Researcher: The surface this nanobody covers is a helix, the strand that follows it and a nearby loop, on an antibiotic biosynthesis monooxygenase from Marivivens.

The target sequence is: MYKFIISIDCLPGTRGKILERAPEAQAATRAEEGCIQYDFFACTDKPDRLVFVETGVDQAAHDFHMEQQHTKDFIAYHEQFNEKLVFETINVASGE

The starting nanobody is: QVQLVESGGGLVQAGGSLRLSCAASGRTFNIYLSGWFRQAPGKERDIVAAIHTWLGIIYYADSVKGRFTISRDNAKNTVYLQMNSLKPEDTAVYYCNAKVWDPERGIQTTSWGQGTQVTVSS

Modelled complex:
């Protein structure tokens, strides 16, 4: 299982441009066999900040996700509006 | 650190052409996405075109498709915007930007140029 948290500080006034496409991105990604979670969250008190959480069954599922045209199109679209992005890999403890 | 300098703006008649340049200097190694935005008076800065070199994707706003072409010269660290069939509606300050990736920290930052004015007269 993999889990990523992606935190984005958007260019002023642009979070809405990303969020208007988020339902389409969520629907397409959640339809992928190995997808467990693909959710966007808007920060309640920072109007230019959003987070999305990406969880899948294994590396093969992530590789498949990254190869999809809908994924490439959405990444190319939203990254134009990022002032700063922080990508975090979440290590899920298993049999510590 | 990455610095960007735009050039090539000016006054042109409708139907004419201009070529904008965005020269990058400094720590250009990790630039993975370059883009052009424009801002008309009283409007927000809006996307024109982008080139994502790591994904191999080029994006154009619908209003410029078929008229504008983005390209990159890696040897010169320079991104171009060829603007053909210009319309008065294309009048704006054009800005380039670059997205820089730091894989060790997992952080992307954005550098902006100063802007170059494009004025299209009817």
């Amino acid at each position: 299982m993999y889990k990523f948290i992606i935190s984005i500080d958007c260019l002023p006034g642009t979070r809405g441009k990303i969020l208007e496409r988020a339902p389409e991105a969520q629907a397409a990604t959640r339809a992928e066999e190995g997808c467990i979670q693909y959710d966007f969250f808007a920060c309640t008190d920072k109007p230019d900040r959003l987070v999305f959480v990406e969880t899948g069954v294994d590396q093969a599922a992530h590789d498949f996700h990254m190869e999809q045209q809908h994924t490439k199109d959405f990444i190319a679209y939203h990254e134009q509006f990022n002032e700063k992005l922080v990508f975090e890999t979440i290590n899920v403890a298993s049999g510590e | 650190q990455v610095q960007l300098v735009e050039s090539g703006g000016g006054l042109v008649q409708a139907g004419g052409s201009l070529r904008l340049s965005c020269a990058a200097s400094g720590r250009t190694f990790n630039i993975y996405l370059s883009g052009w935005f424009r801002q008309a008076p009283g409007k927000e800065r809006d996307i024109v075109a982008a080139i994502h070199t790591w994904l191999g994707i080029i994006y154009y706003a619908d209003s410029v498709k078929g008229r504008f072409t983005i390209s990159r010269d890696n040897a010169k660290n320079t991104v171009y915007l060829q603007m053909n069939s210009l319309k008065p509606e294309d009048t704006a300050v054009y800005y380039c930007n670059a997205k820089v990736w730091d894989p060790e920290r997992g952080i992307q930052t954005t550098s902006w140029g100063q802007g170059t004015q494009v004025t299209v007269s009817s």

How do they meet?

Modeller: Every structure and binding effect here is computed rather than measured. Numbering runs sequentially along each chain, without an antibody scheme. The binder's CDR1 and CDR2 face the target helix around Lys72 to Phe81, CDR3 pairs with the strand from Glu83 to Phe87, and framework residues rest on target Leu11, Gln80 and Phe81.

Researcher: Would Y32E+T110Y give me a better binder?

Modeller: No, it is predicted to be worse. Binder Tyr32 lies against target Glu79, while binder Thr110 hydrogen-bonds to the backbone of target Asn82 and Glu83. The variant has no reliable pose. Charge repulsion at Glu79 or crowding by the new tyrosine could be responsible, but this trial cannot separate them.

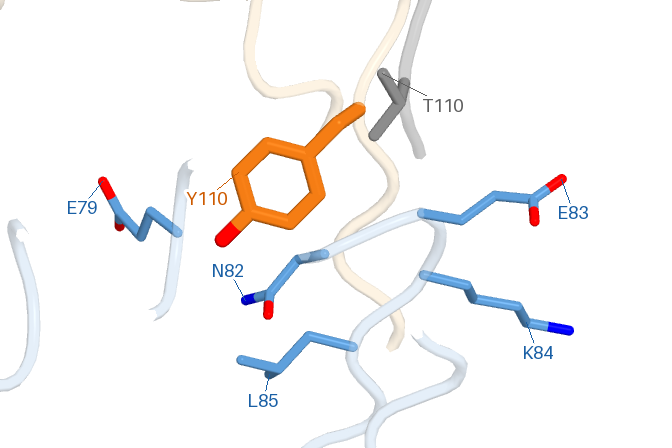
T110Y near target Asn82 and Glu83, with the old side chain gray, the new one orange and target residues blue. In every panel, a dashed line is a polar contact in that particular model; the text follows the consensus of the predictions, so the two can differ.

Researcher: Is Q108L an improvement on the working design?

Modeller: No, the prediction is a step backward. Binder Gln108 touches target Leu85 and pairs with its backbone. Leucine could in principle do both, so those contacts don't explain why this variant cannot be placed with confidence.

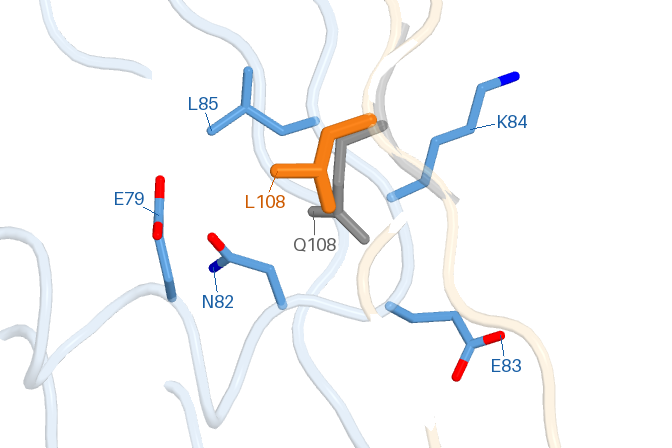
Q108L beside target Glu83, Lys84 and Leu85.

Researcher: Does K99M hold onto the target as well as before?

Modeller: No, it is expected to hold far less well. Binder Lys99 donates hydrogen bonds to the backbone of target Gln80 and Asn82, where the helix ends. Such exposed carbonyls suit a positive amine, and methionine's lack of one may be why no dependable pose emerges.

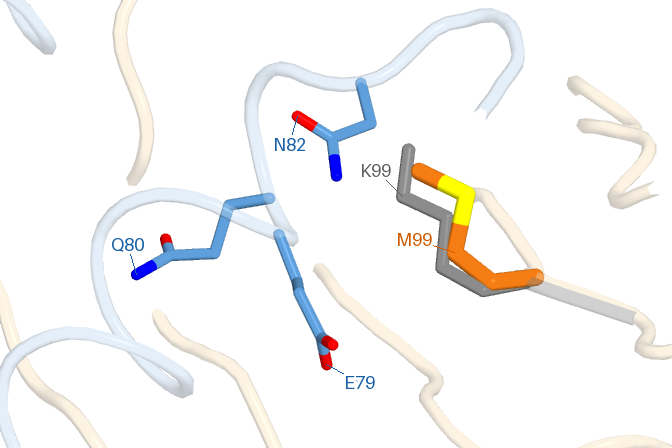
K99M laid onto the earlier design's pose, near target Glu79, Gln80 and Asn82.

Researcher: Would ordering H52M get me a better binder?

Modeller: No, a far worse one by prediction. Binder His52 hydrogen-bonds to target Glu79. Methionine offers that carboxylate no comparable partner, which plausibly accounts for the variant's uncertain placement.

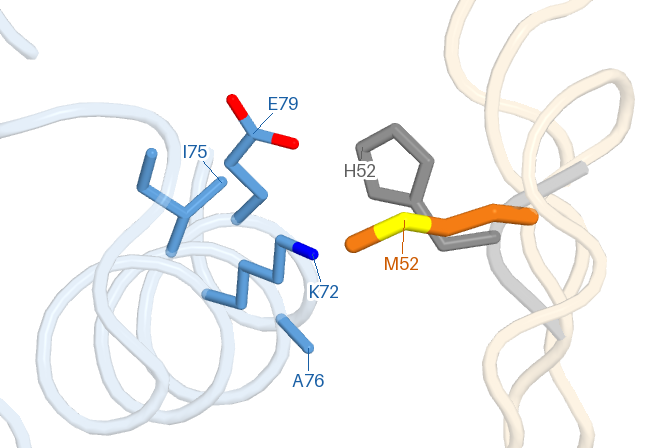
H52M laid onto the earlier design's pose, near target Ala76 and Glu79.

Researcher: Does L33E+G106R improve on the working design?

Modeller: No, it is a large predicted step backward. Binder Leu33 rests on target Glu79, and binder Gly106 shares a backbone hydrogen bond with target Phe87. Placing one acid against another is a reasonable suspect, but with two swaps and no trustworthy pose, the blame stays open.

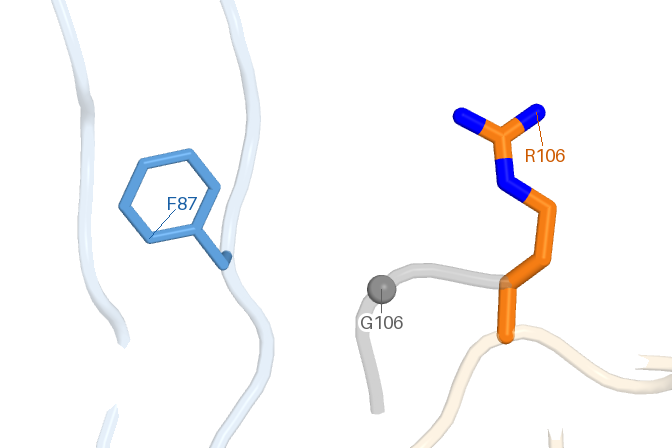
G106R laid onto the earlier design's pose, beside target Phe87.

Researcher: Does I57E keep the same hold?

Modeller: No, the computed hold is far weaker. Binder Ile57 sits against target Lys72 and Ala76, and the variant finds no convincing position. Although glutamate might pair with lysine, this patch seems to prefer a nonpolar partner for the alanine and the lysine's carbon chain.

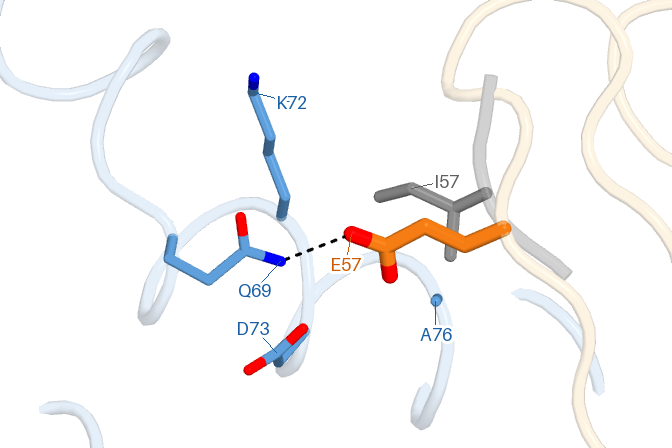
I57E facing target Lys72, Asp73 and Ala76.

Researcher: Would L55V+Q108I make a better binder?

Modeller: No, it is modelled as far worse, with no settled pose. Binder Leu55 touches target Ile75, and binder Gln108 lies along target Leu85. Valine may fall short of the helix, or isoleucine's branch near the backbone may fit the strand poorly; neither swap is isolated. The starting sequence remains the working design.

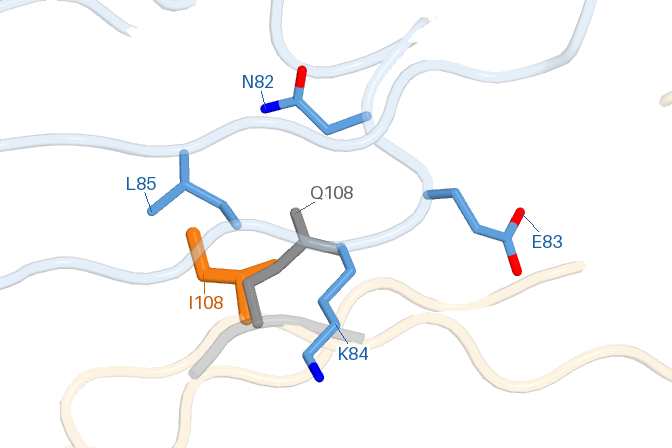
Q108I beside target Glu83, Lys84 and Leu85.

Researcher: Is G106K an improvement?

Modeller: Yes, a large predicted improvement, and it becomes the working design. Binder Lys106 keeps glycine's backbone hydrogen bond to target Phe87 and now also lies against that residue. A side chain here probably helps by covering aromatic surface, and replacing flexible glycine may steady the strand pairing.

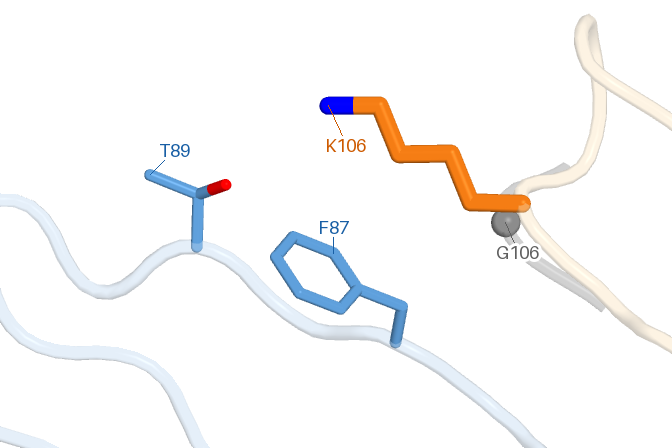
G106K beside target Phe87 and Thr89.

Researcher: Does Y32T+Q108L hold on as well as that?

Modeller: Yes, and even better in the prediction, so both swaps carry forward. Binder Thr32 hydrogen-bonds to target Glu79, which tyrosine only leaned on. Binder Leu108 gives up glutamine's hydrogen bond to the target Glu83 backbone, keeps its contacts with Leu85 and reaches Glu79.

Elsewhere, binder Lys99 gains contact with target Glu79, binder His52 loses its bond to it, and binder Leu55 leaves target Ile75 and Ala76. Since Q108L alone sets the starting design back, its effect may depend on Thr32 or Lys106, or Thr32 may simply outweigh it.

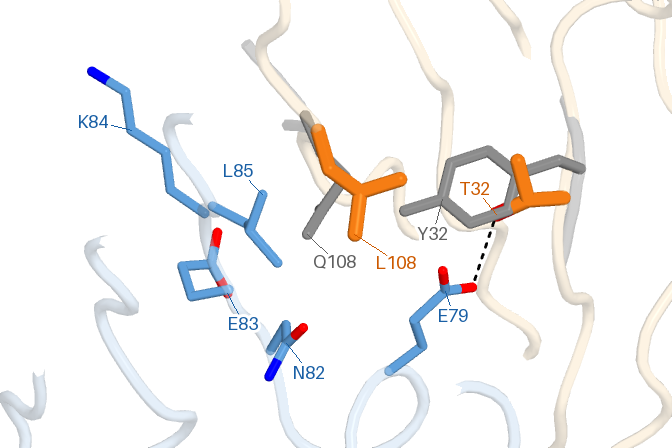
Y32T+Q108L around target Glu79, Glu83 and Leu85.

Researcher: Would T53L give me a better binder than I have now?

Modeller: Yes, a better one is predicted, and the swap joins the working design. Neither threonine nor leucine at binder position 53 touches the target consistently. However, binder His52 regains its hydrogen bond to target Glu79, and binder Leu55 returns to target Ile75. That suggests an indirect effect on the shape of CDR2.

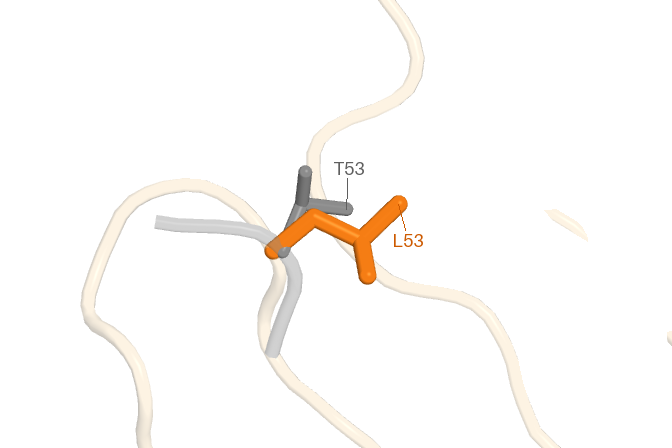
T53L, with no target residue close enough to be drawn.

Researcher: Is G56D a step up from the working design?

Modeller: No, the two are computed to be roughly equal, so glycine stays. Binder position 56 makes no lasting target contact with either residue, which probably leaves room for the charge.

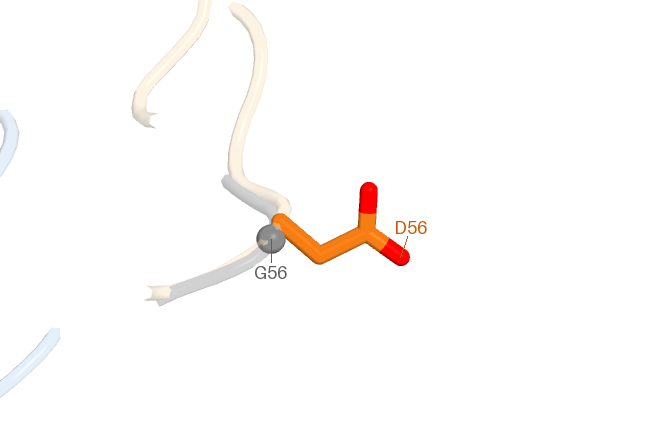
G56D, with no target residue near enough to show.

Researcher: Does I57Y+L108D hold the target equally well?

Modeller: No, its predicted hold is far poorer, and its pose is unreliable. Binder Ile57 covers target Lys72 and Ala76, while binder Leu108 touches target Glu79 and Leu85. Tyrosine may be too bulky, and aspartate would bring negative charge beside an acid and a nonpolar residue. Either or both could matter.

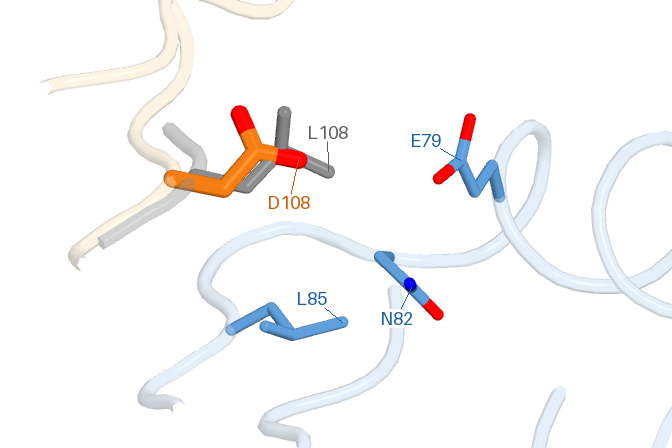
L108D near target Glu79, Asn82 and Leu85.

Researcher: Would ordering K106Q get me a better binder?

Modeller: No, an equivalent one is expected, and lysine stays. Binder Gln106 keeps both the backbone bond and the packing with target Phe87, so the positive charge appears unnecessary.

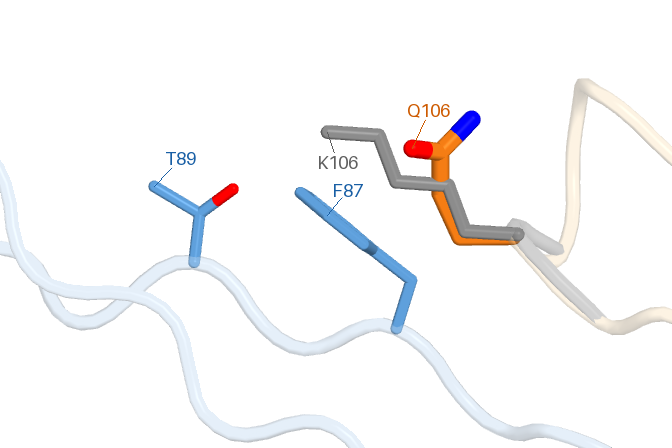
K106Q beside target Phe87 and Thr89.

Researcher: Does Y59K improve on the working design?

Modeller: No, it is modelled as about level and is not kept. Binder Tyr59 touches target Gln80, whereas lysine also reaches Ala76 and Tyr77. Wider contact brings no evident gain here.

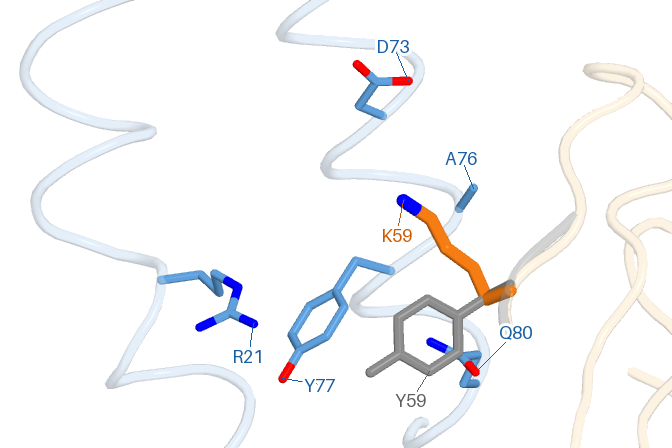
Y59K facing target Ala76, Tyr77 and Gln80.

Researcher: Does K106Y still hold on as well?

Modeller: Yes, just as well by prediction, so the working design is unchanged. Binder Tyr106 makes the same backbone bond and packing with target Phe87. Lysine, glutamine and tyrosine fare alike, suggesting that covering Phe87 matters more than the chemistry at the side chain's tip.

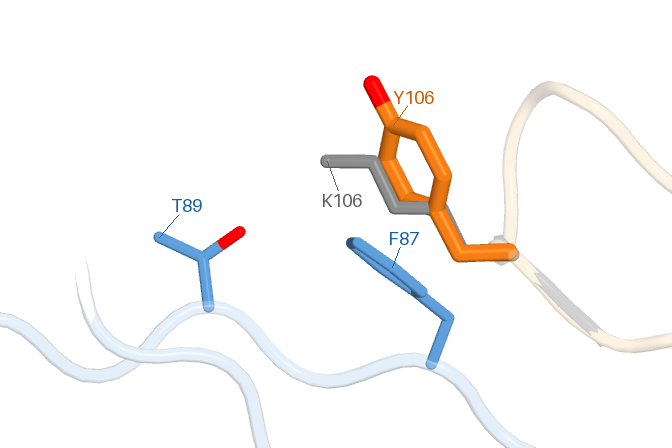
K106Y beside target Phe87 and Thr89.

Researcher: Would L55N give me a better binder?

Modeller: No, it is predicted to be far worse. Binder Leu55 nestles against target Lys72 and Ile75, while asparagine only grazes Lys72. The shorter, polar side chain probably leaves this nonpolar patch uncovered.

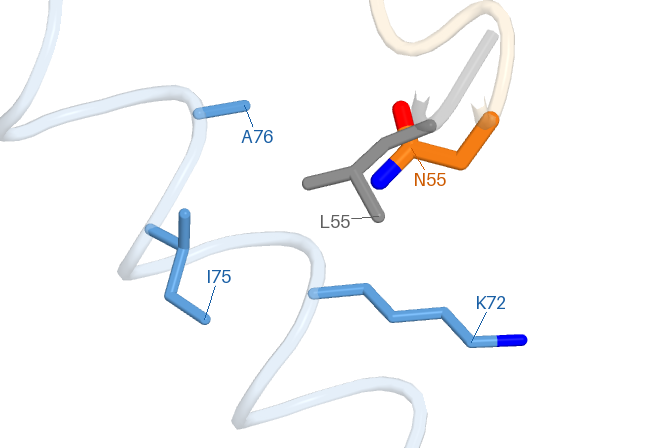
L55N facing target Lys72, Ile75 and Ala76.

Researcher: Is Y59L+I107L an improvement?

Modeller: No, it is computed as roughly equal, and neither swap carries forward. At binder position 59, contact shifts from target Gln80 to Ala76. Binder Leu107 still touches target Lys84 but loses isoleucine's contact with Val86. Both positions seem tolerant, though opposing effects could cancel.

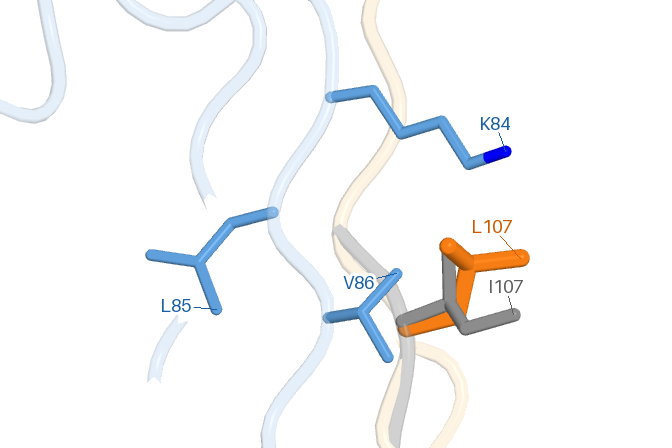
I107L along target Lys84, Leu85 and Val86.

Researcher: Does T110S keep the same hold?

Modeller: Yes, the expected hold is just as good, though threonine stays. Binder Ser110 loses one hydrogen bond to the target Glu83 backbone but keeps the backbone pairing and packing there, plus the bond to Asn82. Binder Lys99 gains a bond to the target Gln80 backbone, and binder Trp112 gains one to target Glu83, perhaps compensating.

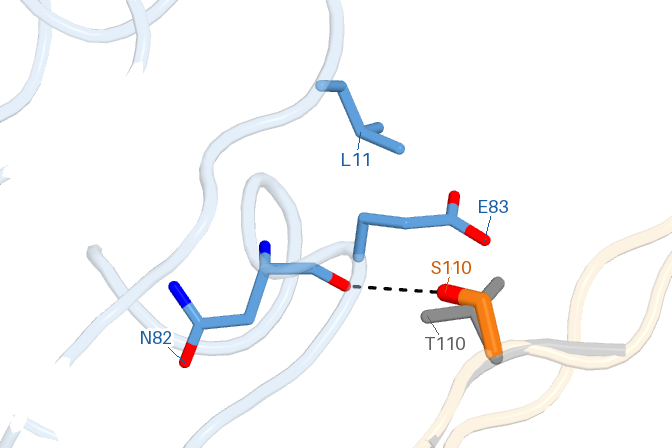
T110S near target Leu11, Asn82 and Glu83.

Researcher: Which design comes out best overall?

Modeller: The one carrying Y32T+T53L+G106K+Q108L, predicted to be far better than the start, with a confidently modelled interface.

Its sequence is: QVQLVESGGGLVQAGGSLRLSCAASGRTFNITLSGWFRQAPGKERDIVAAIHLWLGIIYYADSVKGRFTISRDNAKNTVYLQMNSLKPEDTAVYYCNAKVWDPERKILTTSWGQGTQVTVSS

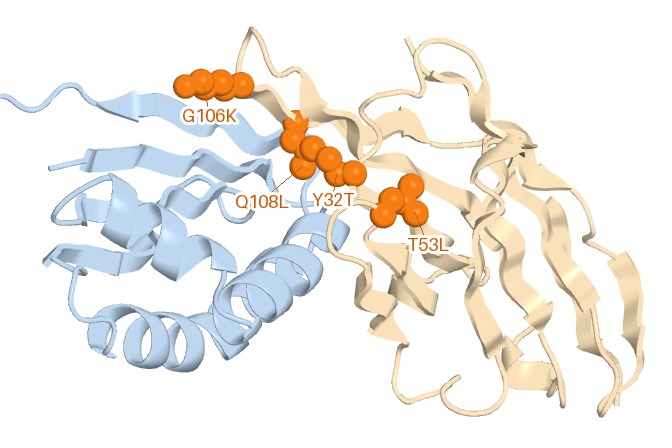
The whole final complex, with the target pale blue, the binder pale orange and side chains that differ from the start as orange spheres.

Researcher: What does this target want from a binder?

Modeller: Along the strand, the predictions favor backbone pairing from binder positions 106, 108 and 110 to target Phe87, Leu85 and Glu83. Position 106 does better with a side chain that covers Phe87, and 110 accepts a small hydroxyl residue. Leu108 is supported only alongside Thr32 and Lys106.

Along the helix, they favor hydrogen-bond donors: binder Thr32 and His52 for target Glu79, and binder Lys99 for the backbone at the helix end. Binder Leu55 and Ile57 supply aliphatic cover for target Lys72, Ile75 and Ala76, with binder Leu53 apparently helping indirectly. Binder positions 56, 59 and perhaps 107 are more forgiving.

They argue against methionine at binder 52 or 99, asparagine at 55 and glutamate at 57. Acids beside target Glu79 and bulk at binder 110 also look risky, although that evidence comes only from paired swaps.